# Editing a nanobody against YcnE

A lone proline sits in the middle of a mostly helical patch on YcnE from Acetonema longum, with alanines, phenylalanines and a few charged side chains around it. That patch was the binding site for a 116-residue nanobody (VHH), edited one variant at a time. Every structure and binding effect here was computed, and none was measured.

Target sequence: MIVVHAKSKIKPECIEAFLEQAEIVIRATRAEAGCISYQLMADTVSNDSFMFVEEWTDREALDRHFKTPHFAAFGSTVKDMRLDRSVKVFQAEEIKI

Starting nanobody: QVQLQESGGGLVQAGGSLRLSCVASGRIDDDNTGVWFRQAPGKERKFVAAIGGDETFYAESVKGRFTISRDNAKNTVHLQMNSLKPEDTAVYYCHSQNYLEGLDYWGKGTQVTVSS

Co-folded model of the target and the binder:
């Protein structure tokens, strides 16, 4: 399983527009084959900080996601809204407790 | 370096049609995503349509009126614009990206003017 943590710090004046764009990409991405989960989380202490938390069946599914038109539309639209960005990708296996 | 050149813009009456083309000077294939943006005077640049592989994605304002397509043999992305409205008046920009390779190219833009 592939886990992605995509963090963004958003210009205060762009947050509403960013969240609107995030909803669009989330709905399109959840329909992709190999998308297990895809959601945007907000930092309750830092109101300009957000993280996409993503789960993919494998690396091939993630690579296909990067080639989708909805990913390109999102990325190009929100590029200038960000103050900071970091992406971490993990190969992971769920441990049942 | 890949360079992008848009063509097919111009003046058209409302309800008319235009076909935009974006030709790349280098290789464009299924690993690249082709995107159209537009910018009206005094407005920010807005997404119009994108194509990646066999999939397409449209802004809500153009769904059913605009069709994006590409011809990999000619390194070309097209935007067929039907049922044009005065609100579609803008400079249209073509954009090509390969996210995995970090490649990102923009055209110079082509003017579309829709008169009532």
């Amino acid at each position: 399983m592939i886990v992605v943590h995509a963090k963004s710090k958003i210009k205060p004046e762009c947050i509403e527009a960013f969240l609107e764009q995030a909803e669009i990409v989330i709905r399109a991405t959840r329909a992709e084959a190999g998308c297990i989960s895809y959601q945007l989380m907000a930092d309750t202490v830092s109101n300009d900080s957000f993280m996409f938390v993503e789960e993919w069946t494998d690396r091939e599914a993630l690579d296909r996601h990067f080639k989708t038109p909805h990913f390109a539309a999102f990325g190009s639209t929100v590029k200038d809204m960000r103050l900071d960005r970091s992406v971490k990708v993990f190969q992971a296996e769920e441990i049942k407790i | 370096q890949v360079q992008l050149q848009e063509s097919g813009g111009g003046l058209v009456q409302a309800g008319g049609s235009l076909r935009l083309s974006c030709v790349a000077s280098g290789r464009i294939d299924d690993d690249n995503t082709g995107v159209w943006f537009r910018q009206a005077p005094g407005k920010e640049r807005k997404f119009v349509a994108a194509i990646g592989g066999d999939e397409t994605f449209y802004a809500e304002s153009v769904k059913g009126r605009f069709t994006i397509s590409r011809d990999n043999a000619k390194n070309t992305v097209h935007l067929q614009m039907n049922s044009l409205k005065p609100e579609d008046t803008a400079v249209y920009y073509c954009h090509s990206q390969n996210y995995l390779e970090g490649l990102d190219y923009w055209g110079k833009g082509t003017q579309v003017t829709v008169s009532s």

Residues are numbered sequentially along each chain, with no antibody numbering scheme. Each variant was built on the running best and compared with it.

## 1. G52N

G52N, in CDR2, was predicted to be helpful. Glycine had only grazed the target's Lys67 and Pro69, whereas asparagine rested against both and hydrogen-bonded to the Lys67 backbone. Its short amide probably suited a spot where a backbone polar group was within reach. This became the running best.

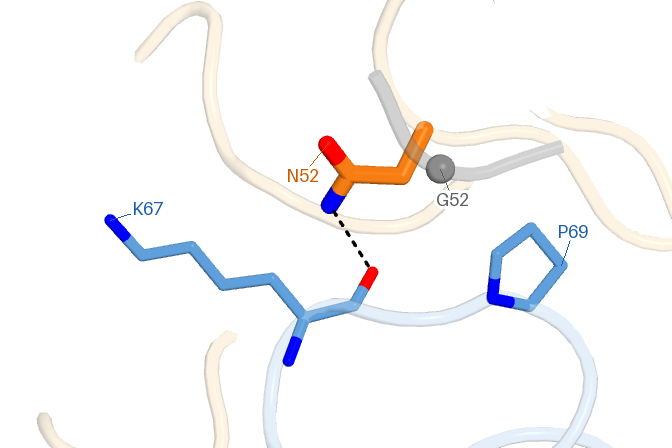
G52N beside target Lys67 and Pro69, with the old side chain gray, the new one orange and target residues blue. Only one of the repeated predictions is pictured each time, with dashes for its possible hydrogen bonds; the text follows the consensus of the predictions, so the two can differ.

## 2. F57I

F57I, also in CDR2, was predicted to be very harmful. The binder's Phe57 had lain across the target's Ile24, Pro69, His70 and Ala73. Isoleucine kept Pro69 and His70 but lost the others, suggesting that greasiness could not replace the reach of a flat ring.

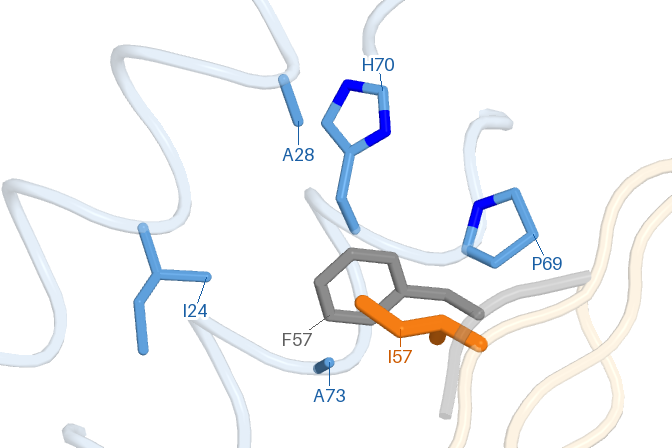
F57I with target Ile24, Ala28, Pro69, His70 and Ala73.

## 3. N52G+F57L

The pair N52G+F57L came out as harmful in the prediction. Leucine, like isoleucine, missed the target's Ile24 and Ala73, and glycine gave up the hydrogen bond to the Lys67 backbone. The binder's Thr33 lost its own bond to that backbone too, although it, Val35 and Phe37 picked up some packing. Either edit could have contributed to the loss.

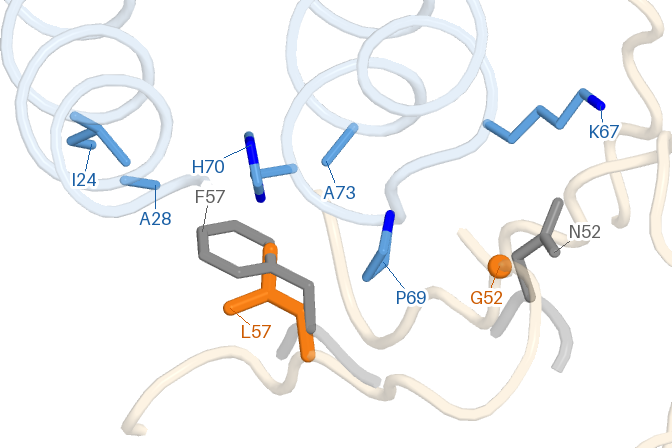
N52G+F57L with target Ile24, Ala28, Lys67, Pro69, His70 and Ala73.

## 4. T33V+V35I

Together, the CDR1 edits T33V+V35I were predicted to be helpful. Valine gave up threonine's hydrogen bond to the target's Lys67 backbone but stayed against Ala72, while the longer Ile35 now made proper contact with that alanine. The binder's His95 regained a hydrogen bond to target Ser76 seen in the starting design, though Asn52 and Leu100 lost some packing.

A snugger nonpolar cover over Ala72's methyl group may explain the gain, but neither edit was tested alone. Both joined the running best.

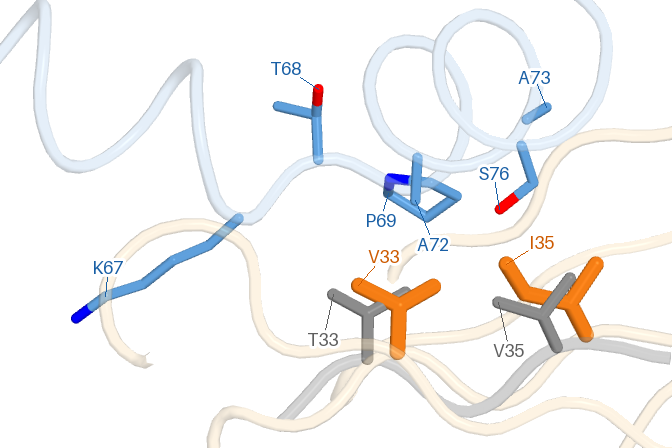
T33V+V35I with target Lys67, Thr68, Pro69, Ala72, Ala73 and Ser76.

## 5. Y99L+D104N

In CDR3, Y99L+D104N was predicted to be severely harmful. The binder's Tyr99 had nestled against the target's Phe66 and Phe71 and hydrogen-bonded to Arg85 on a strand, but leucine retained only Phe71. Neutral Asn104 lost the salt bridge to target Lys79, and the bond from His95 to Ser76 also went. The cost could not be divided between the edits.

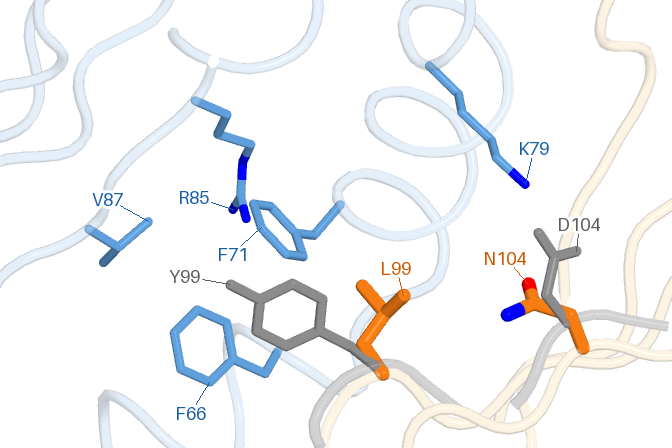
Y99L+D104N with target Phe66, Phe71, Lys79, Arg85 and Val87.

## 6. D104Q

On its own, D104Q was predicted to be strongly harmful. Aspartate had formed a salt bridge with the target's Lys79, which glutamine merely brushed. Since neither amide tried here preserved the pairing, the negative charge was probably what mattered.

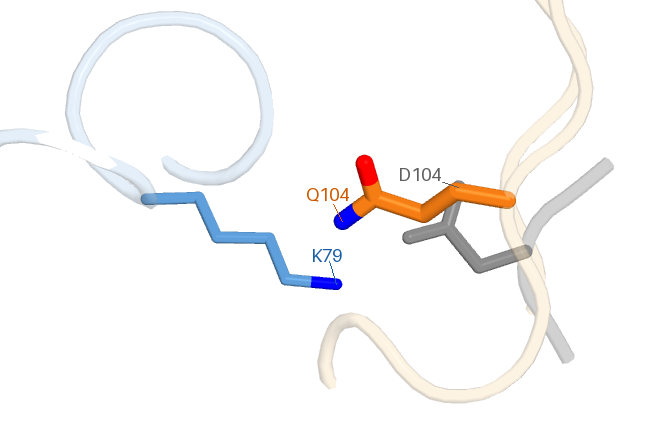
D104Q beside target Lys79.

## 7. F57I

Repeated on the newer running best, F57I was predicted to be harmful, though less so than before. Isoleucine again fell short of the target's Ile24 and Ala73. The binder's Val33 and Leu100 gained packing, but His95, Tyr99 and Asp104 lost their polar links to Ser76, Arg85 and Lys79. The ring may have helped seat the whole nanobody.

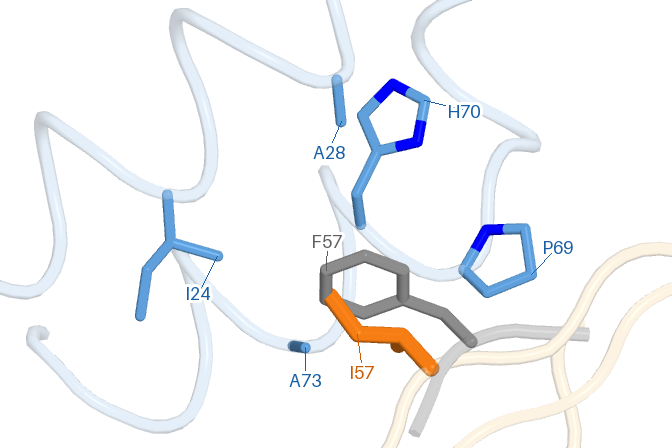
F57I with target Ile24, Ala28, Pro69, His70 and Ala73.

## 8. Y99L

The prediction for Y99L alone was harmful. Leucine stayed on the target's Phe71 but lost Phe66 and the hydrogen bond to Arg85. The binder's His95 and Gln97 also let go of Ser76, and Gln97 left Ala72, while Val33 and Leu100 added contacts. Tyrosine seemed to suit this spot by offering a ring to the phenylalanines and a hydroxyl to the arginine.

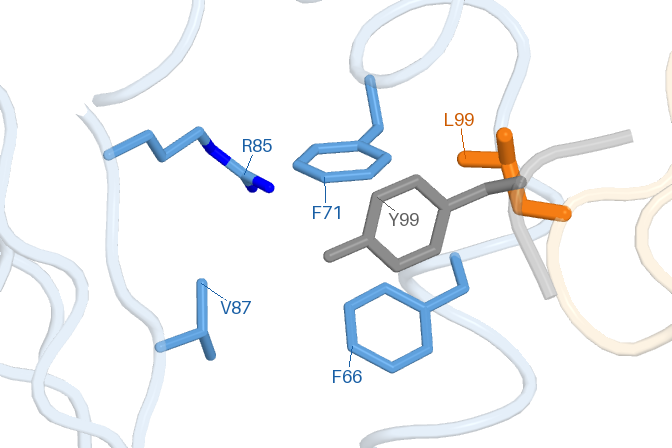
Y99L with target Phe66, Phe71, Arg85 and Val87.

## 9. F57D+L100F

F57D+L100F was predicted to be highly harmful. The binder's Phe57 had covered the patch around target Pro69, and Leu100 had leaned on Phe66. The new complex could not be modelled with confidence, so its contacts were unknown. A small charged residue on a largely nonpolar patch was a plausible culprit, but the added bulk at 100 could also have mattered.

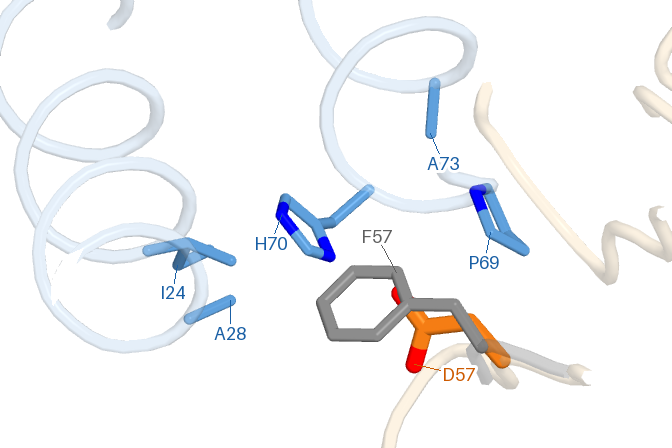
F57D with target Ile24, Ala28, Pro69, His70 and Ala73.

## 10. D29S+D30S+G53D

The combination D29S+D30S+G53D was predicted to be helpful. None of these CDR1 and CDR2 positions had a steady contact with the target before or after, so the contacts did not explain the gain. A shift in loop shape or charge distribution was possible, and no single edit could be credited. All three entered the running best.

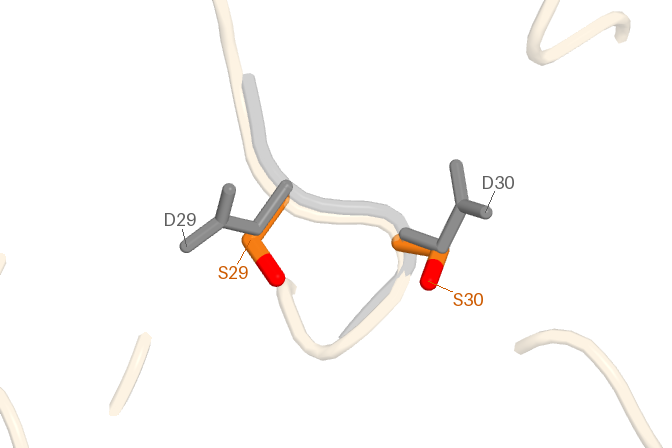
D29S+D30S, with no target residue close enough to be drawn.

## 11. D31E+N52L+Y99G

Predictions marked D31E+N52L+Y99G as very harmful. In CDR1, Glu31 kept aspartate's salt bridge to the target's Lys67 but lost its packing there. Leu52 rested on Lys67, leaving Pro69 and giving up the backbone hydrogen bond. Gly99 lost all of tyrosine's contacts with Phe66, Phe71 and Arg85. The binder's Phe57 newly reached Ala28, which evidently did not offset these combined losses.

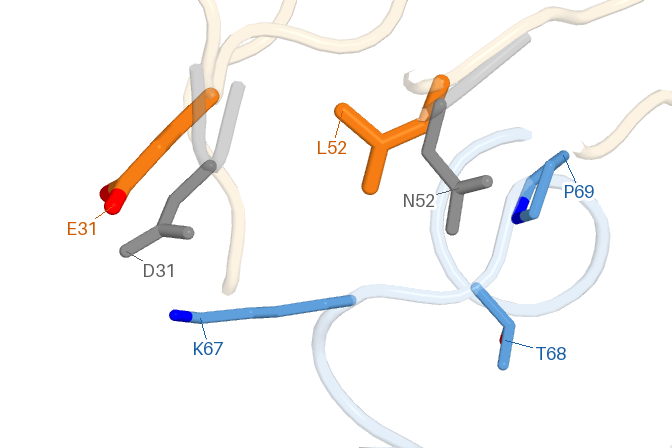
D31E+N52L with target Lys67, Thr68 and Pro69.

## 12. I35A+Y99G

I35A+Y99G was predicted to be harmful. Alanine was too short to reach the target's Ala72, and glycine kept only a glancing contact with Phe66 where tyrosine had also engaged Phe71 and Arg85. The binder's Leu100 gained Lys67, while Gln97 lost a hydrogen bond it had been making to the Ala72 backbone. Both truncations probably left gaps.

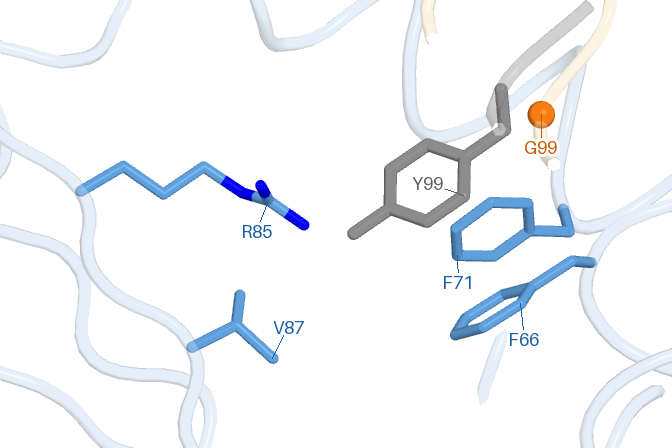
Y99G with target Phe66, Phe71, Arg85 and Val87.

## 13. V33L

Though it added just one carbon, V33L was predicted to be severely harmful. In the running best, Val33 fitted among the target's Lys67, Pro69 and Ala72, and leucine traded Ala72 for Thr68. The binder's Ile35 also came off Ala72, and the hydrogen bonds from His95 to Ser76 and from Gln97 to the Ala72 backbone disappeared. The larger side chain may have propped the surfaces apart.

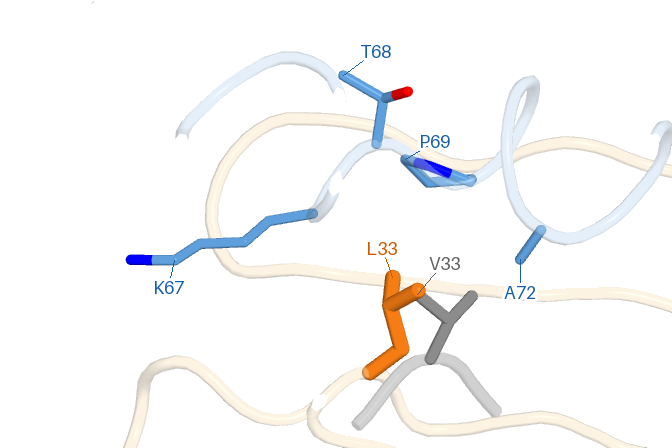
V33L with target Lys67, Thr68, Pro69 and Ala72.

## 14. N52G+Q97E

For N52G+Q97E, the predicted effect was harmful. Glycine again gave up the hydrogen bond to the target's Lys67 backbone. In CDR3, Glu97 still touched Ala72 and bonded to Ser76, but lost the bond to the Ala72 backbone, as expected when a carboxylate replaces an amide that can donate to a carbonyl. Since Asn52 had already outperformed glycine, Q97E's own effect remained uncertain.

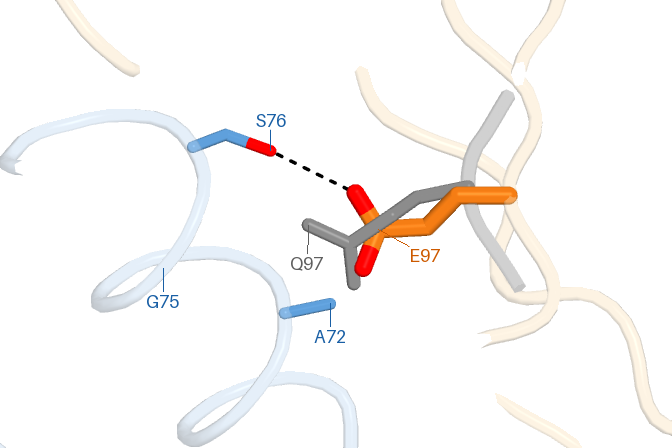
Q97E with target Ala72, Gly75 and Ser76.

## 15. V33I+D104Q

V33I+D104Q was predicted to be strongly harmful. Gln104 again lost the salt bridge to the target's Lys79, which might alone have accounted for the result. Ile33 kept Lys67 and Ala72 but left Pro69. As with Leu33, the binder's Ile35 came off Ala72 and His95 and Gln97 each lost a hydrogen bond, hinting at similar crowding.

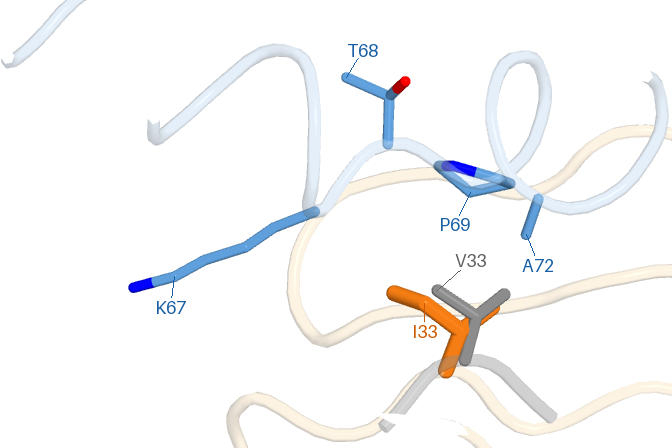
V33I with target Lys67, Thr68, Pro69 and Ala72.

## 16. F57W+Y99M

With F57W+Y99M, the change was predicted to be very harmful. Tryptophan held the target's Pro69 and His70 but swapped Ile24 for Ala28. Methionine, like leucine, retained Phe71 without Phe66 or Arg85. The binder's Leu100 gained Lys67, and Gln97 lost its bond to the Ala72 backbone. The larger ring did not rescue this variant, though its separate effect was unknown.

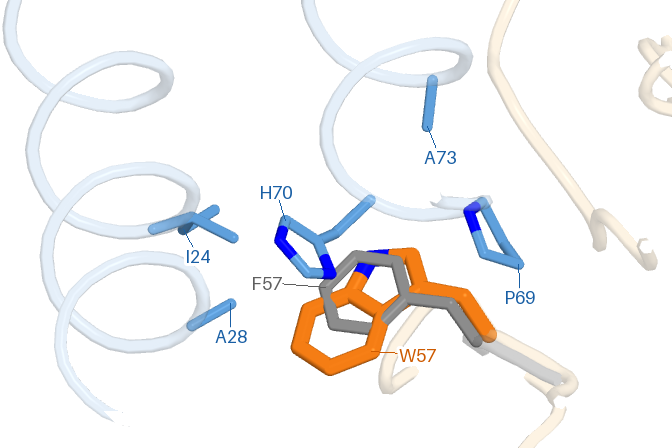
F57W with target Ile24, Ala28, Pro69, His70 and Ala73.

## 17. I35D

The single edit I35D was predicted to be highly harmful. Isoleucine had sat against the target's Ala72, which aspartate scarcely reached. Besides losing that packing, the edit probably put a charge in a sheltered spot, where shedding water is costly and a methyl group offers nothing in return.

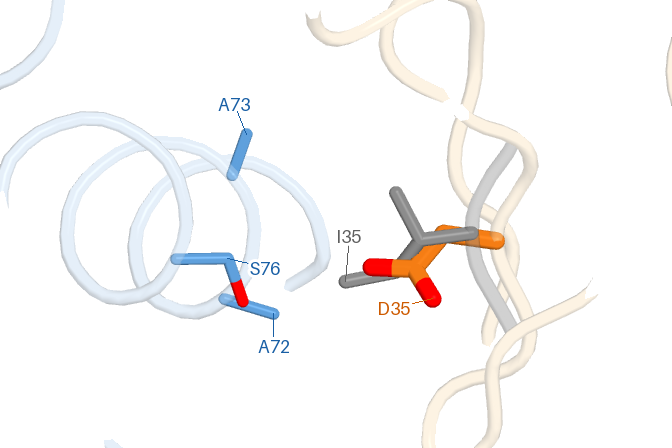
I35D with target Ala72, Ala73 and Ser76.

## 18. V33A+N52G+L100S

V33A+N52G+L100S was predicted to be severely harmful. Ala33 lost the target's Lys67 and Pro69 and only skimmed Ala72, Gly52 lost the bond to the Lys67 backbone, and Ser100 hardly met Phe66. The binder's Gln97 lost its backbone bond to Ala72 as well. Shrinking three side chains at once likely loosened the fit, with no way to apportion the cost.

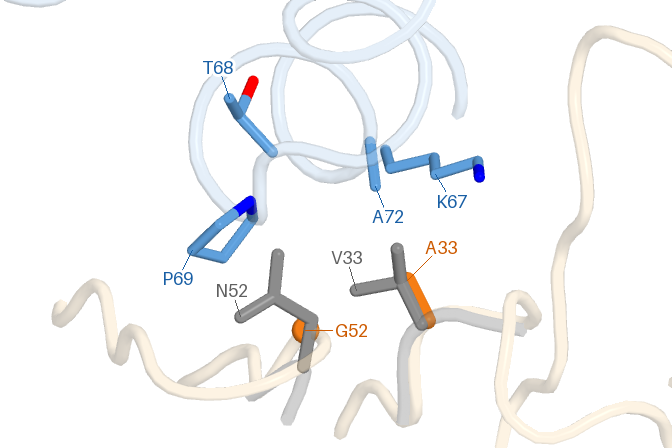
V33A+N52G with target Lys67, Thr68, Pro69 and Ala72.

## The resulting design

The overall best was variant 10, carrying D29S+D30S+T33V+V35I+G52N+G53D. It was predicted to be a large improvement on the start, and its interface was modelled with confidence.

Final nanobody: QVQLQESGGGLVQAGGSLRLSCVASGRISSDNVGIWFRQAPGKERKFVAAINDDETFYAESVKGRFTISRDNAKNTVHLQMNSLKPEDTAVYYCHSQNYLEGLDYWGKGTQVTVSS

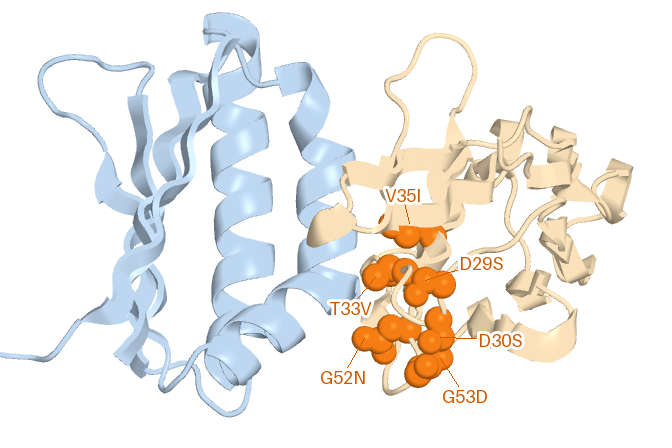
The whole final complex, with the target pale blue, the binder pale orange and side chains that differ from the start as orange spheres.

## What YcnE wants from a binder

The predictions favored aromatic residues at two binder positions: phenylalanine at 57, spanning the target's Ile24, Pro69 and His70, and tyrosine at 99, meeting Phe66, Phe71 and Arg85. Between them, they favored closely fitted nonpolar side chains over target Ala72, with valine at 33 and isoleucine at 35.

Among polar residues, they favored aspartate at 104 opposite the target's Lys79, and asparagine at 52 for the Lys67 backbone. The binder's Asp31 paired with Lys67, His95 and Gln97 bonded to Ser76, and Leu100 rested on Phe66, but none was edited alone. Nor were the framework's Phe37 and Phe47 tested, which lay against target Ser76, Thr77 and Ala73. Ser29, Ser30 and Asp53 were favored as a group, for reasons the contacts left open.

The predictions argued against aliphatic replacements for Phe57 or Tyr99, a neutral amide at 104, a negative charge at 35 and extra bulk at 33, where even one more carbon appeared to disturb the neighboring contacts.